# Redesigning a Helical Minibinder Against Acyl Carrier Protein

The target is acyl carrier protein from *Photorhabdus luminescens*.

Target sequence: MNQLEIVARESLVASLTISITAQAISLQENMSDAYGLTSLNKVLFITSLCNKMKIDLSRFTEDDLENMRTLGNVIDILSAHAAT

Starting binder, the first working design: SSKKKRRKRELLRMLEKYKRLLMRMMQDFLEKQDEETRKKIQSIIDEAFDRIEDEIKKGEIEDDDELKDAINEAIQKAVEKIEEIEKESQ

This is the structural model for those sequences.
Amino acid sequence: MNQLEIVARESLVASLTISITAQAISLQENMSDAYGLTSLNKVLFITSLCNKMKIDLSRFTEDDLENMRTLGNVIDILSAHAAT
Amino acid sequence: SSKKKRRKRELLRMLEKYKRLLMRMMQDFLEKQDEETRKKIQSIIDEAFDRIEDEIKKGEIEDDDELKDAINEAIQKAVEKIEEIEKESQ
Repeated sequence: MNQLEIVARESLVASLTISITAQAISLQENMSDAYGLTSLNKVLFITSLCNKMKIDLSRFTEDDLENMRTLGNVIDILSAHAAT
Repeated sequence: SSKKKRRKRELLRMLEKYKRLLMRMMQDFLEKQDEETRKKIQSIIDEAFDRIEDEIKKGEIEDDDELKDAINEAIQKAVEKIEEIEKESQ
């Protein structure tokens, strides 16, 4: 498991209101549907994750933000921006 | 010095980019709020970013990492306040 995935799992758990381990999170489940991630807590999740990974949040497009539905989506999108 | 002034301008531009992105991320959430609640939330966000702007101007924030940390902390505190307002309006 790479550093981005580790931090992303931990950041998501910290932003959720339910009790779940980082290891139990599916990369394929819709985060709102499966784990109750609210729009407001999604802000906390993404900003914290980008800060920890030193990713410039201002480079994201509206399509990027709309496509962040699963944890796997978030990891893929952040990976693409971390390379720049 | 002119290097310090240029650095402050760069940090202020970065701050503005973060604020714009935050507002985009919150767009759907804000659209669901009534006008009074939306104005309270906007004020909370504006005040948080104004404080960071002042810290940049005073030289208390000097690099990208310090700015990102300050923004992250400000967002965490702002969300706590917004959740309190949402609870009261429900």

Nothing here was measured at the bench: the structures, and the effects of every substitution, are computed by a structure prediction model.

## N72Q

The first mutant replaces N72, in helix 3 of the binder, with glutamine, and the modelled interface is essentially unchanged. In the working design, N72 rests against the target's N51. The longer Q72 turns to other neighbors, lying against the target's T47 and S48 and hydrogen-bonding to T47 and to the backbone of S48. Elsewhere, the binder's R24 picks up a salt bridge with the target's E66, while M25 loses its contact with I46 and V79 its contact with L40. A plausible reading is that the new polar contacts are offset by the lost hydrophobic ones. The working design keeps N72.

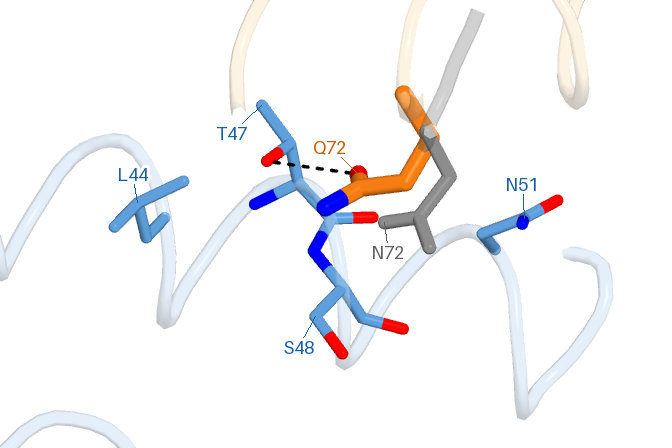
N72Q, with the old side chain in gray, the new one in orange and the target's L44, T47, S48 and N51 in blue. In every panel, a dashed line is a polar contact in that particular model; the discussion ignores those that don't recur across predictions.

## K68P

Next, K68 in helix 3 becomes proline, and the modelled interface again stays level. K68 has only a marginal contact with the target's N51, and P68 has the same. The one other difference is that the binder's L21, over in helix 1, no longer touches the target's L57. Since lysine contributes so little here, its loss probably costs little. That says nothing about what a side chain with better contacts might do at this position. K68 stays.

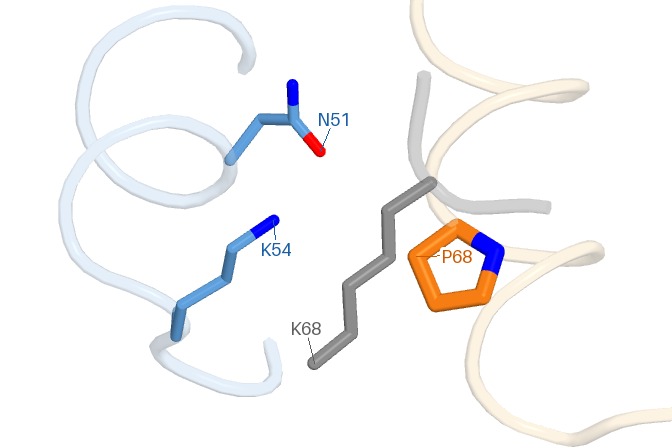
K68P, shown with the target's N51 and K54.

## L21Y

In this mutant L21, in helix 1, becomes tyrosine. The modelled interface neither improves nor deteriorates, although the contacts change a good deal. L21 touches only the target's L57. Y21 reaches L57, S58, F60 and L65, and hydrogen-bonds to the backbone of F60. The binder's K17 also gains a hydrogen bond to the backbone of S58. Against this, M25 loses L65 and V79 loses L40. The larger aromatic side chain makes more contacts of its own, but perhaps at the expense of its neighbors. L21 remains in the working design.

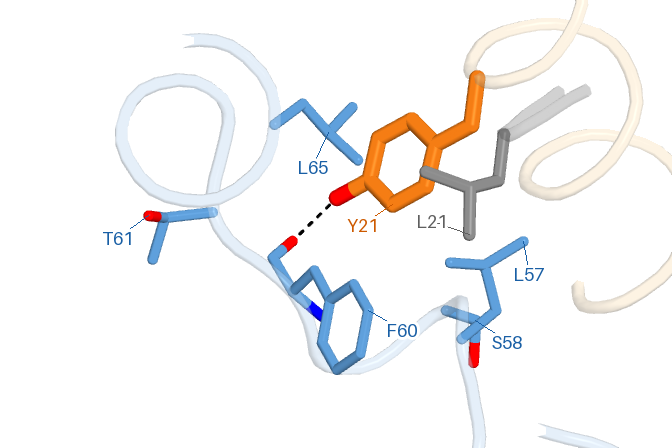
L21Y, shown with the target's L57, S58, F60, T61 and L65.

## Y18D

Y18, one position earlier in helix 1, is exchanged for aspartate, and there is no real change in the modelled interface. Y18 lies against the target's L57. D18 still touches L57 but brings its negative charge close to the target's D56, which is also negative. Meanwhile the binder's L22 gains a contact with L57. Like charges repel, so D18 looks unattractive on paper, yet the prediction shows no penalty; the added L22 contact may compensate. The working design retains Y18.

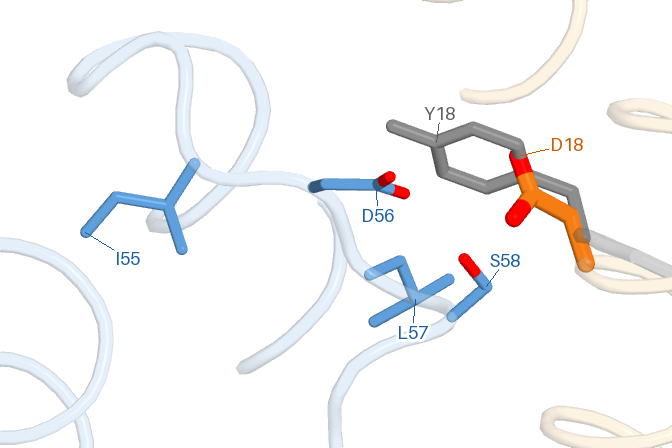
Y18D, shown with the target's I55, D56, L57 and S58.

## N72S

Position 72 is tried again, this time with serine, and the modelled interface holds steady. N72 and S72 both rest against the target's N51, and no other contact is altered. Serine is smaller than asparagine but also polar, which may be why the exchange passes almost unnoticed. N72 is kept once more.

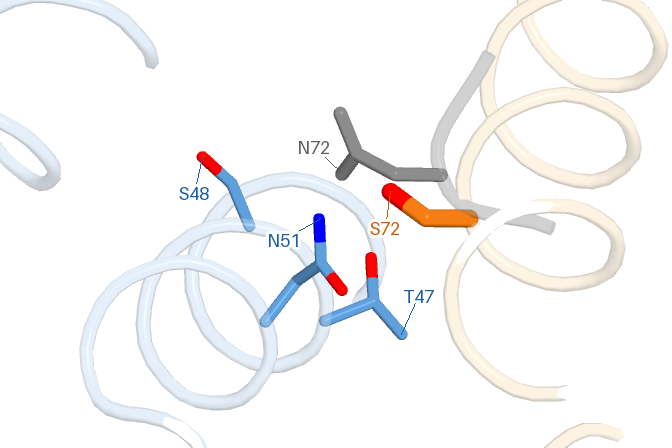
N72S, shown with the target's T47, S48 and N51.

## M25F

With phenylalanine in place of M25 in helix 1, the modelled interface deteriorates. M25 sits among hydrophobic residues of the target: V43, I46 and L65. F25 touches the same three, so the contacts do not explain the decline. Both side chains are hydrophobic, so a loss of greasy character is not the answer either. One possibility is that the stiffer aromatic ring fits this pocket less comfortably than the flexible methionine. M25 stays in the working design.

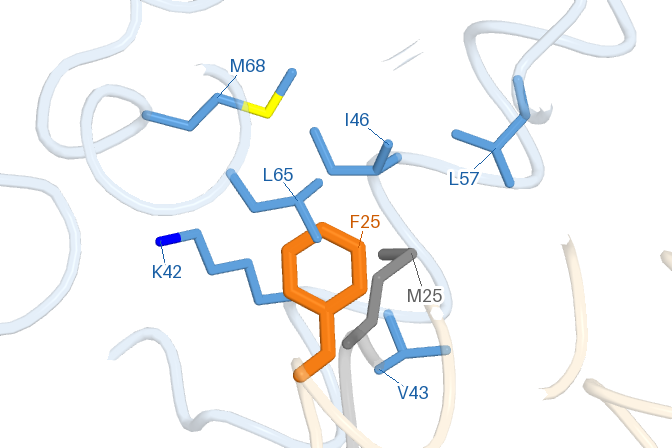
M25F, shown with the target's K42, V43, I46, L57, L65 and M68.

## R24F

Here R24, also in helix 1, gives way to phenylalanine, and the modelled interface improves. R24 lies against the target's E62, a pairing of opposite charges. F24 gives up that attraction but touches more of the surface, contacting E62, L65 and E66. Two contacts disappear elsewhere: L21 with L57, and M25 with I46. The gain probably comes from the broader packing of the aromatic ring, which seems to outweigh both the missing charge and the lost neighbors. F24 enters the working design, and every later mutant is built on it.

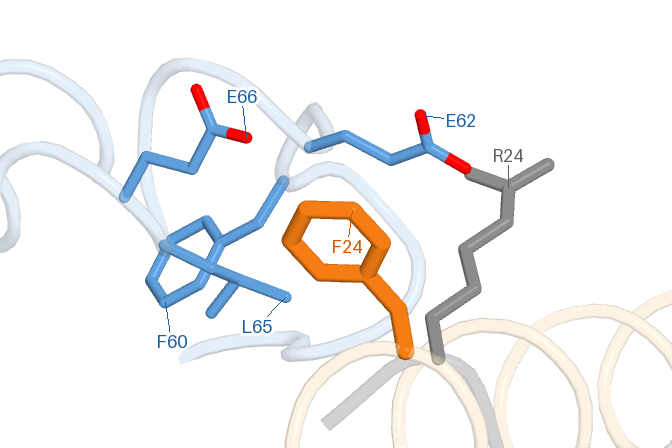
R24F, shown with the target's F60, E62, L65 and E66.

## L21I

Back at position 21, isoleucine replaces leucine, and the modelled interface is much as before. In the current working design, L21 touches the target's S58, F60 and L65. I21 touches L57, S58 and L65, exchanging F60 for L57, and the binder's M25 regains I46. The two side chains are equally large and equally hydrophobic, which fits the flat result. L21 is retained.

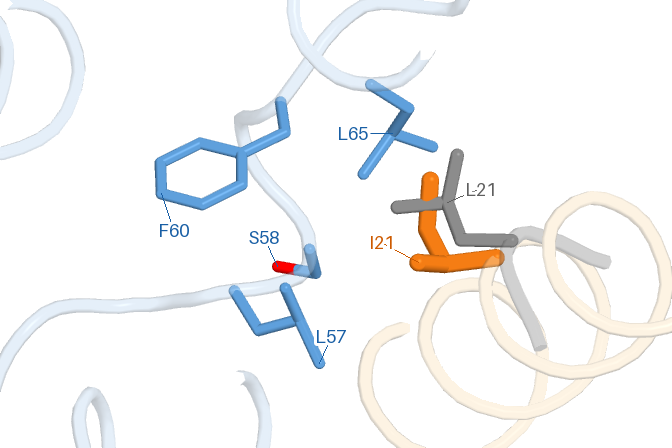
L21I, shown with the target's L57, S58, F60 and L65.

## L22K

The neighboring L22 in helix 1 is changed to lysine, and the modelled interface deteriorates badly. L22 nestles against the target's V43. K22 abandons V43, hydrogen-bonds to T47 and lies along L57. Around it, M25 gains I46, Y18 swaps a hydrogen bond to the backbone of L57 for one to D56, and I75 in helix 3 loses T47. K22 is therefore not short of contacts. The likelier trouble is its positive charge, held where the surroundings are largely hydrophobic. The working design keeps L22.

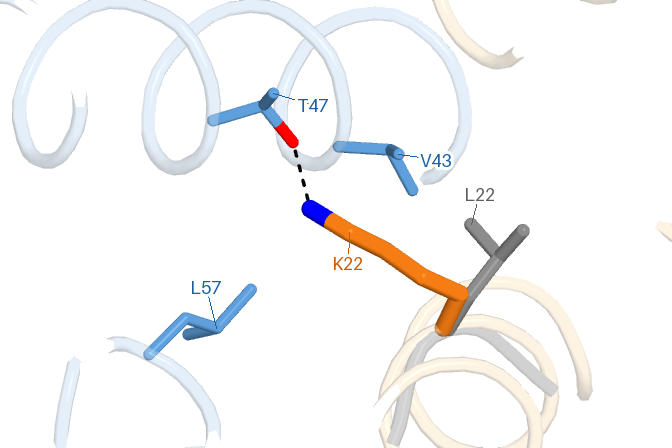
L22K, shown with the target's V43, T47 and L57.

## L21M

Methionine now takes its turn at position 21, and the modelled interface is not noticeably different. L21 contacts the target's S58, F60 and L65, whereas M21 keeps only L65. Losing two contacts without a penalty suggests that a hydrophobic side chain near L65 is enough at this position. L21 stays.

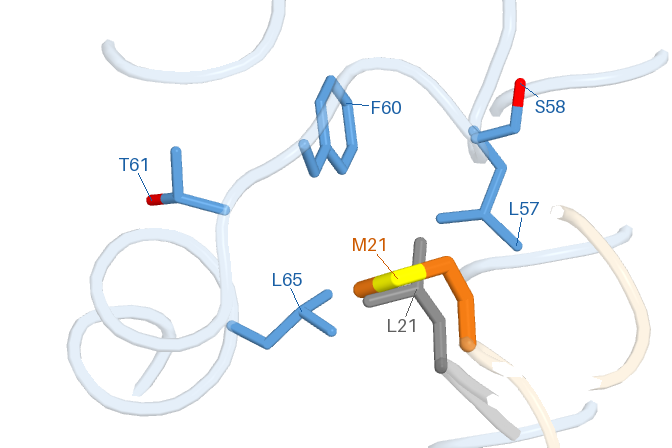
L21M, shown with the target's L57, S58, F60, T61 and L65.

## K68R

At position 68 in helix 3, lysine becomes arginine, and the modelled interface improves. K68 now lies against the target's D56. R68 instead spreads across N51 and K54, although this puts two positive charges, its own and that of K54, near each other. The binder's M25 also regains I46. Arginine's larger side chain, with its wider contact, may more than repay the awkward meeting with K54. R68 joins F24 in the working design.

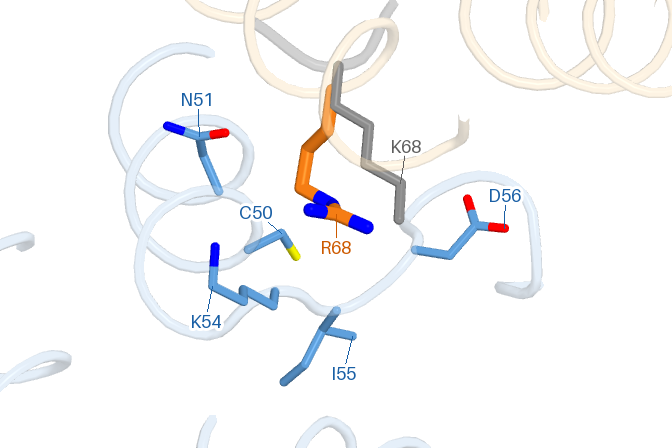
K68R, shown with the target's C50, N51, K54, I55 and D56.

## F24H

The phenylalanine at position 24 is replaced by histidine, and the modelled interface comes out about even. F24 covers the target's E62, L65 and E66. H24 keeps E62 and E66, adds a hydrogen bond to E66 and lets go of L65, while the binder's L21 gains E62. Histidine is also aromatic but more polar, so the hydrogen bond may make up for the lost hydrophobic contact. F24 remains.

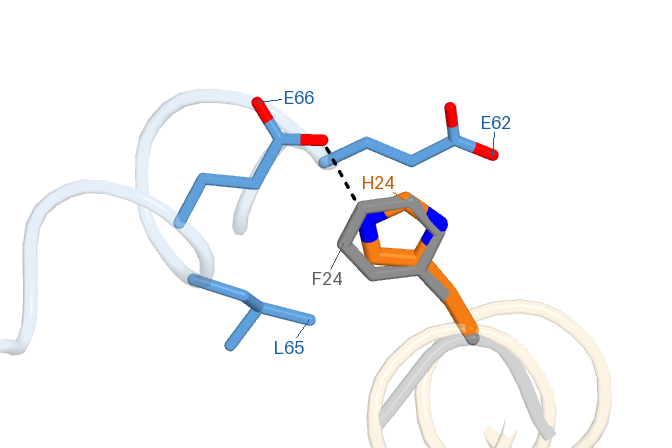
F24H, shown with the target's E62, L65 and E66.

## I75R

I75, in helix 3, is switched to arginine, and the modelled interface deteriorates severely. I75 sits at the edge of contact with the target's V43, L44 and T47. R75 rests more firmly on T47 and S48 but leaves V43 and L44 behind. In helix 1, M25 gains L57 and M26 gains L40, while Y18 loses S58. As with L22K, a count of contacts would mislead. A positive charge beside a hydrophobic patch is the probable cause. I75 is kept.

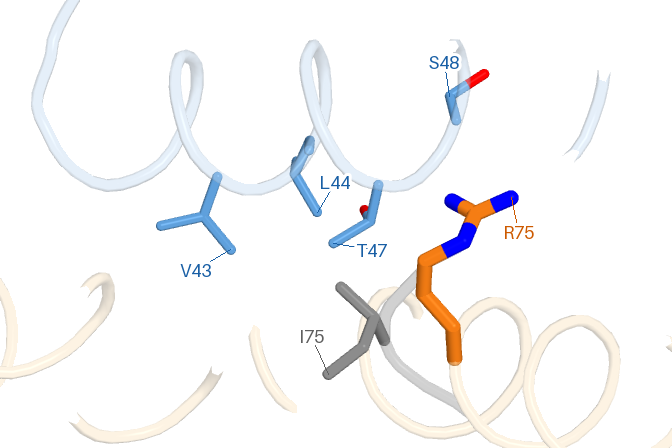
I75R, shown with the target's V43, L44, T47 and S48.

## L22I

Position 22 is revisited with isoleucine, and the modelled interface improves. L22 has only light contact with the target's V43, T47 and L57. I22 settles more closely against T47 and L57. Leucine and isoleucine match in size and hydrophobicity and differ only in where the side chain branches, so the benefit presumably lies in shape. I22 is carried forward alongside F24 and R68.

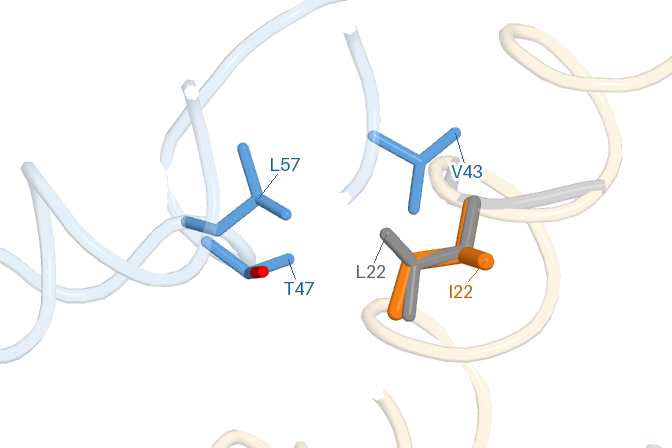
L22I, shown with the target's V43, T47 and L57.

## Q27K

Q27 in helix 1 becomes lysine, and the modelled interface does not shift appreciably. Q27 has no lasting contact with the target, whereas K27 forms a salt bridge with the target's E66. The charges are well matched, but a single salt bridge may add little if water already surrounds both partners. Q27 stays.

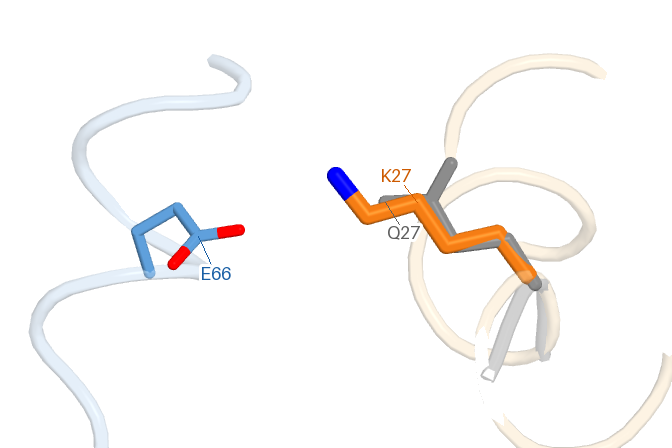
Q27K, shown with the target's E66.

## N72L

Last comes leucine at position 72, and the modelled interface is again practically the same. N72 touches the target's N51; L72 touches T47, S48 and N51. Nearby, the backbone of R68 and the side chain of D69 each hydrogen-bond to N51, and I75 gains L44. In exchange, I22 loses T47 and the R68 side chain leaves N51. These gains and losses may simply cancel. The working design keeps N72.

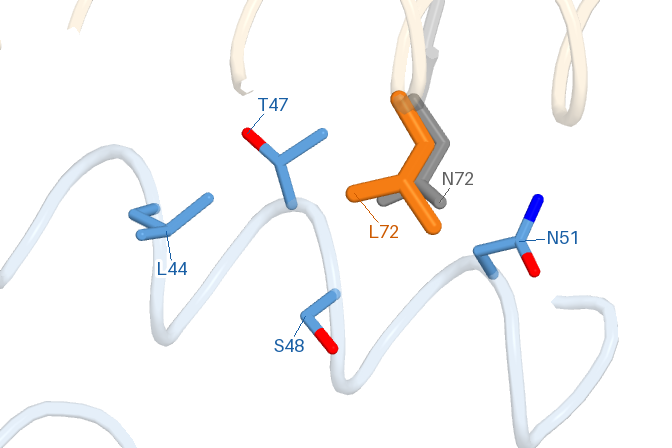
N72L, shown with the target's L44, T47, S48 and N51.

## The final design

The best design overall is the starting binder with three substitutions, R24F, K68R and L22I. Its modelled interface is far better than the one at the start, and the pose is predicted with confidence. In this final model R68 also forms a salt bridge with the target's D56.

Final design: SSKKKRRKRELLRMLEKYKRLIMFMMQDFLEKQDEETRKKIQSIIDEAFDRIEDEIKKGEIEDDDELRDAINEAIQKAVEKIEEIEKESQ

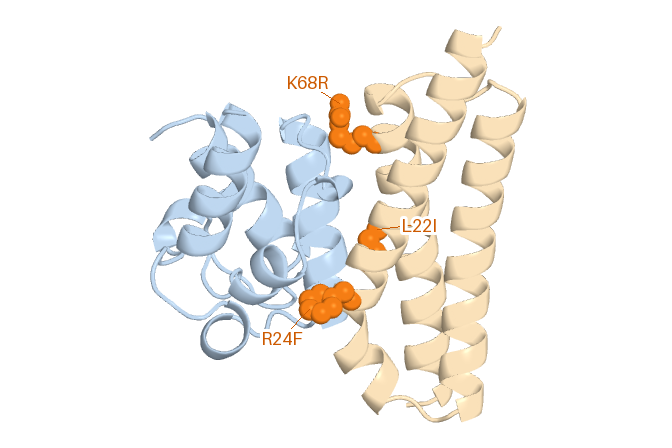
The whole final complex, with the target in pale blue, the binder in pale orange and the side chains that differ from the start (I22, F24 and R68) as orange spheres.

## What this target wants from a binder

The predictions favor a hydrophobic center built from both helices. Position 22 wants an uncharged, hydrophobic side chain, with isoleucine preferred to leucine, near the target's T47 and L57. Position 75 wants isoleucine rather than arginine near V43, L44 and T47. Position 25 favors methionine over phenylalanine among V43, I46 and L65, for reasons the contacts leave open. F29, V79 and I82 also lie against the target's L40, but they were never varied, so their importance is untested.

Around this center the demands differ. Position 24 favors an aromatic side chain beside E62 and E66, with phenylalanine and histidine about equal and arginine poorer. Position 68 favors arginine near N51, K54 and D56. Position 21 accepts leucine, isoleucine, methionine or tyrosine, and position 72 tolerates everything tried, polar or hydrophobic.

The clearest thing to avoid is a positive charge at position 22 or 75, even when it brings new contacts. More broadly, extra contacts or a lone salt bridge at the rim do not guarantee a better prediction; what matters is whether the side chain suits its surroundings.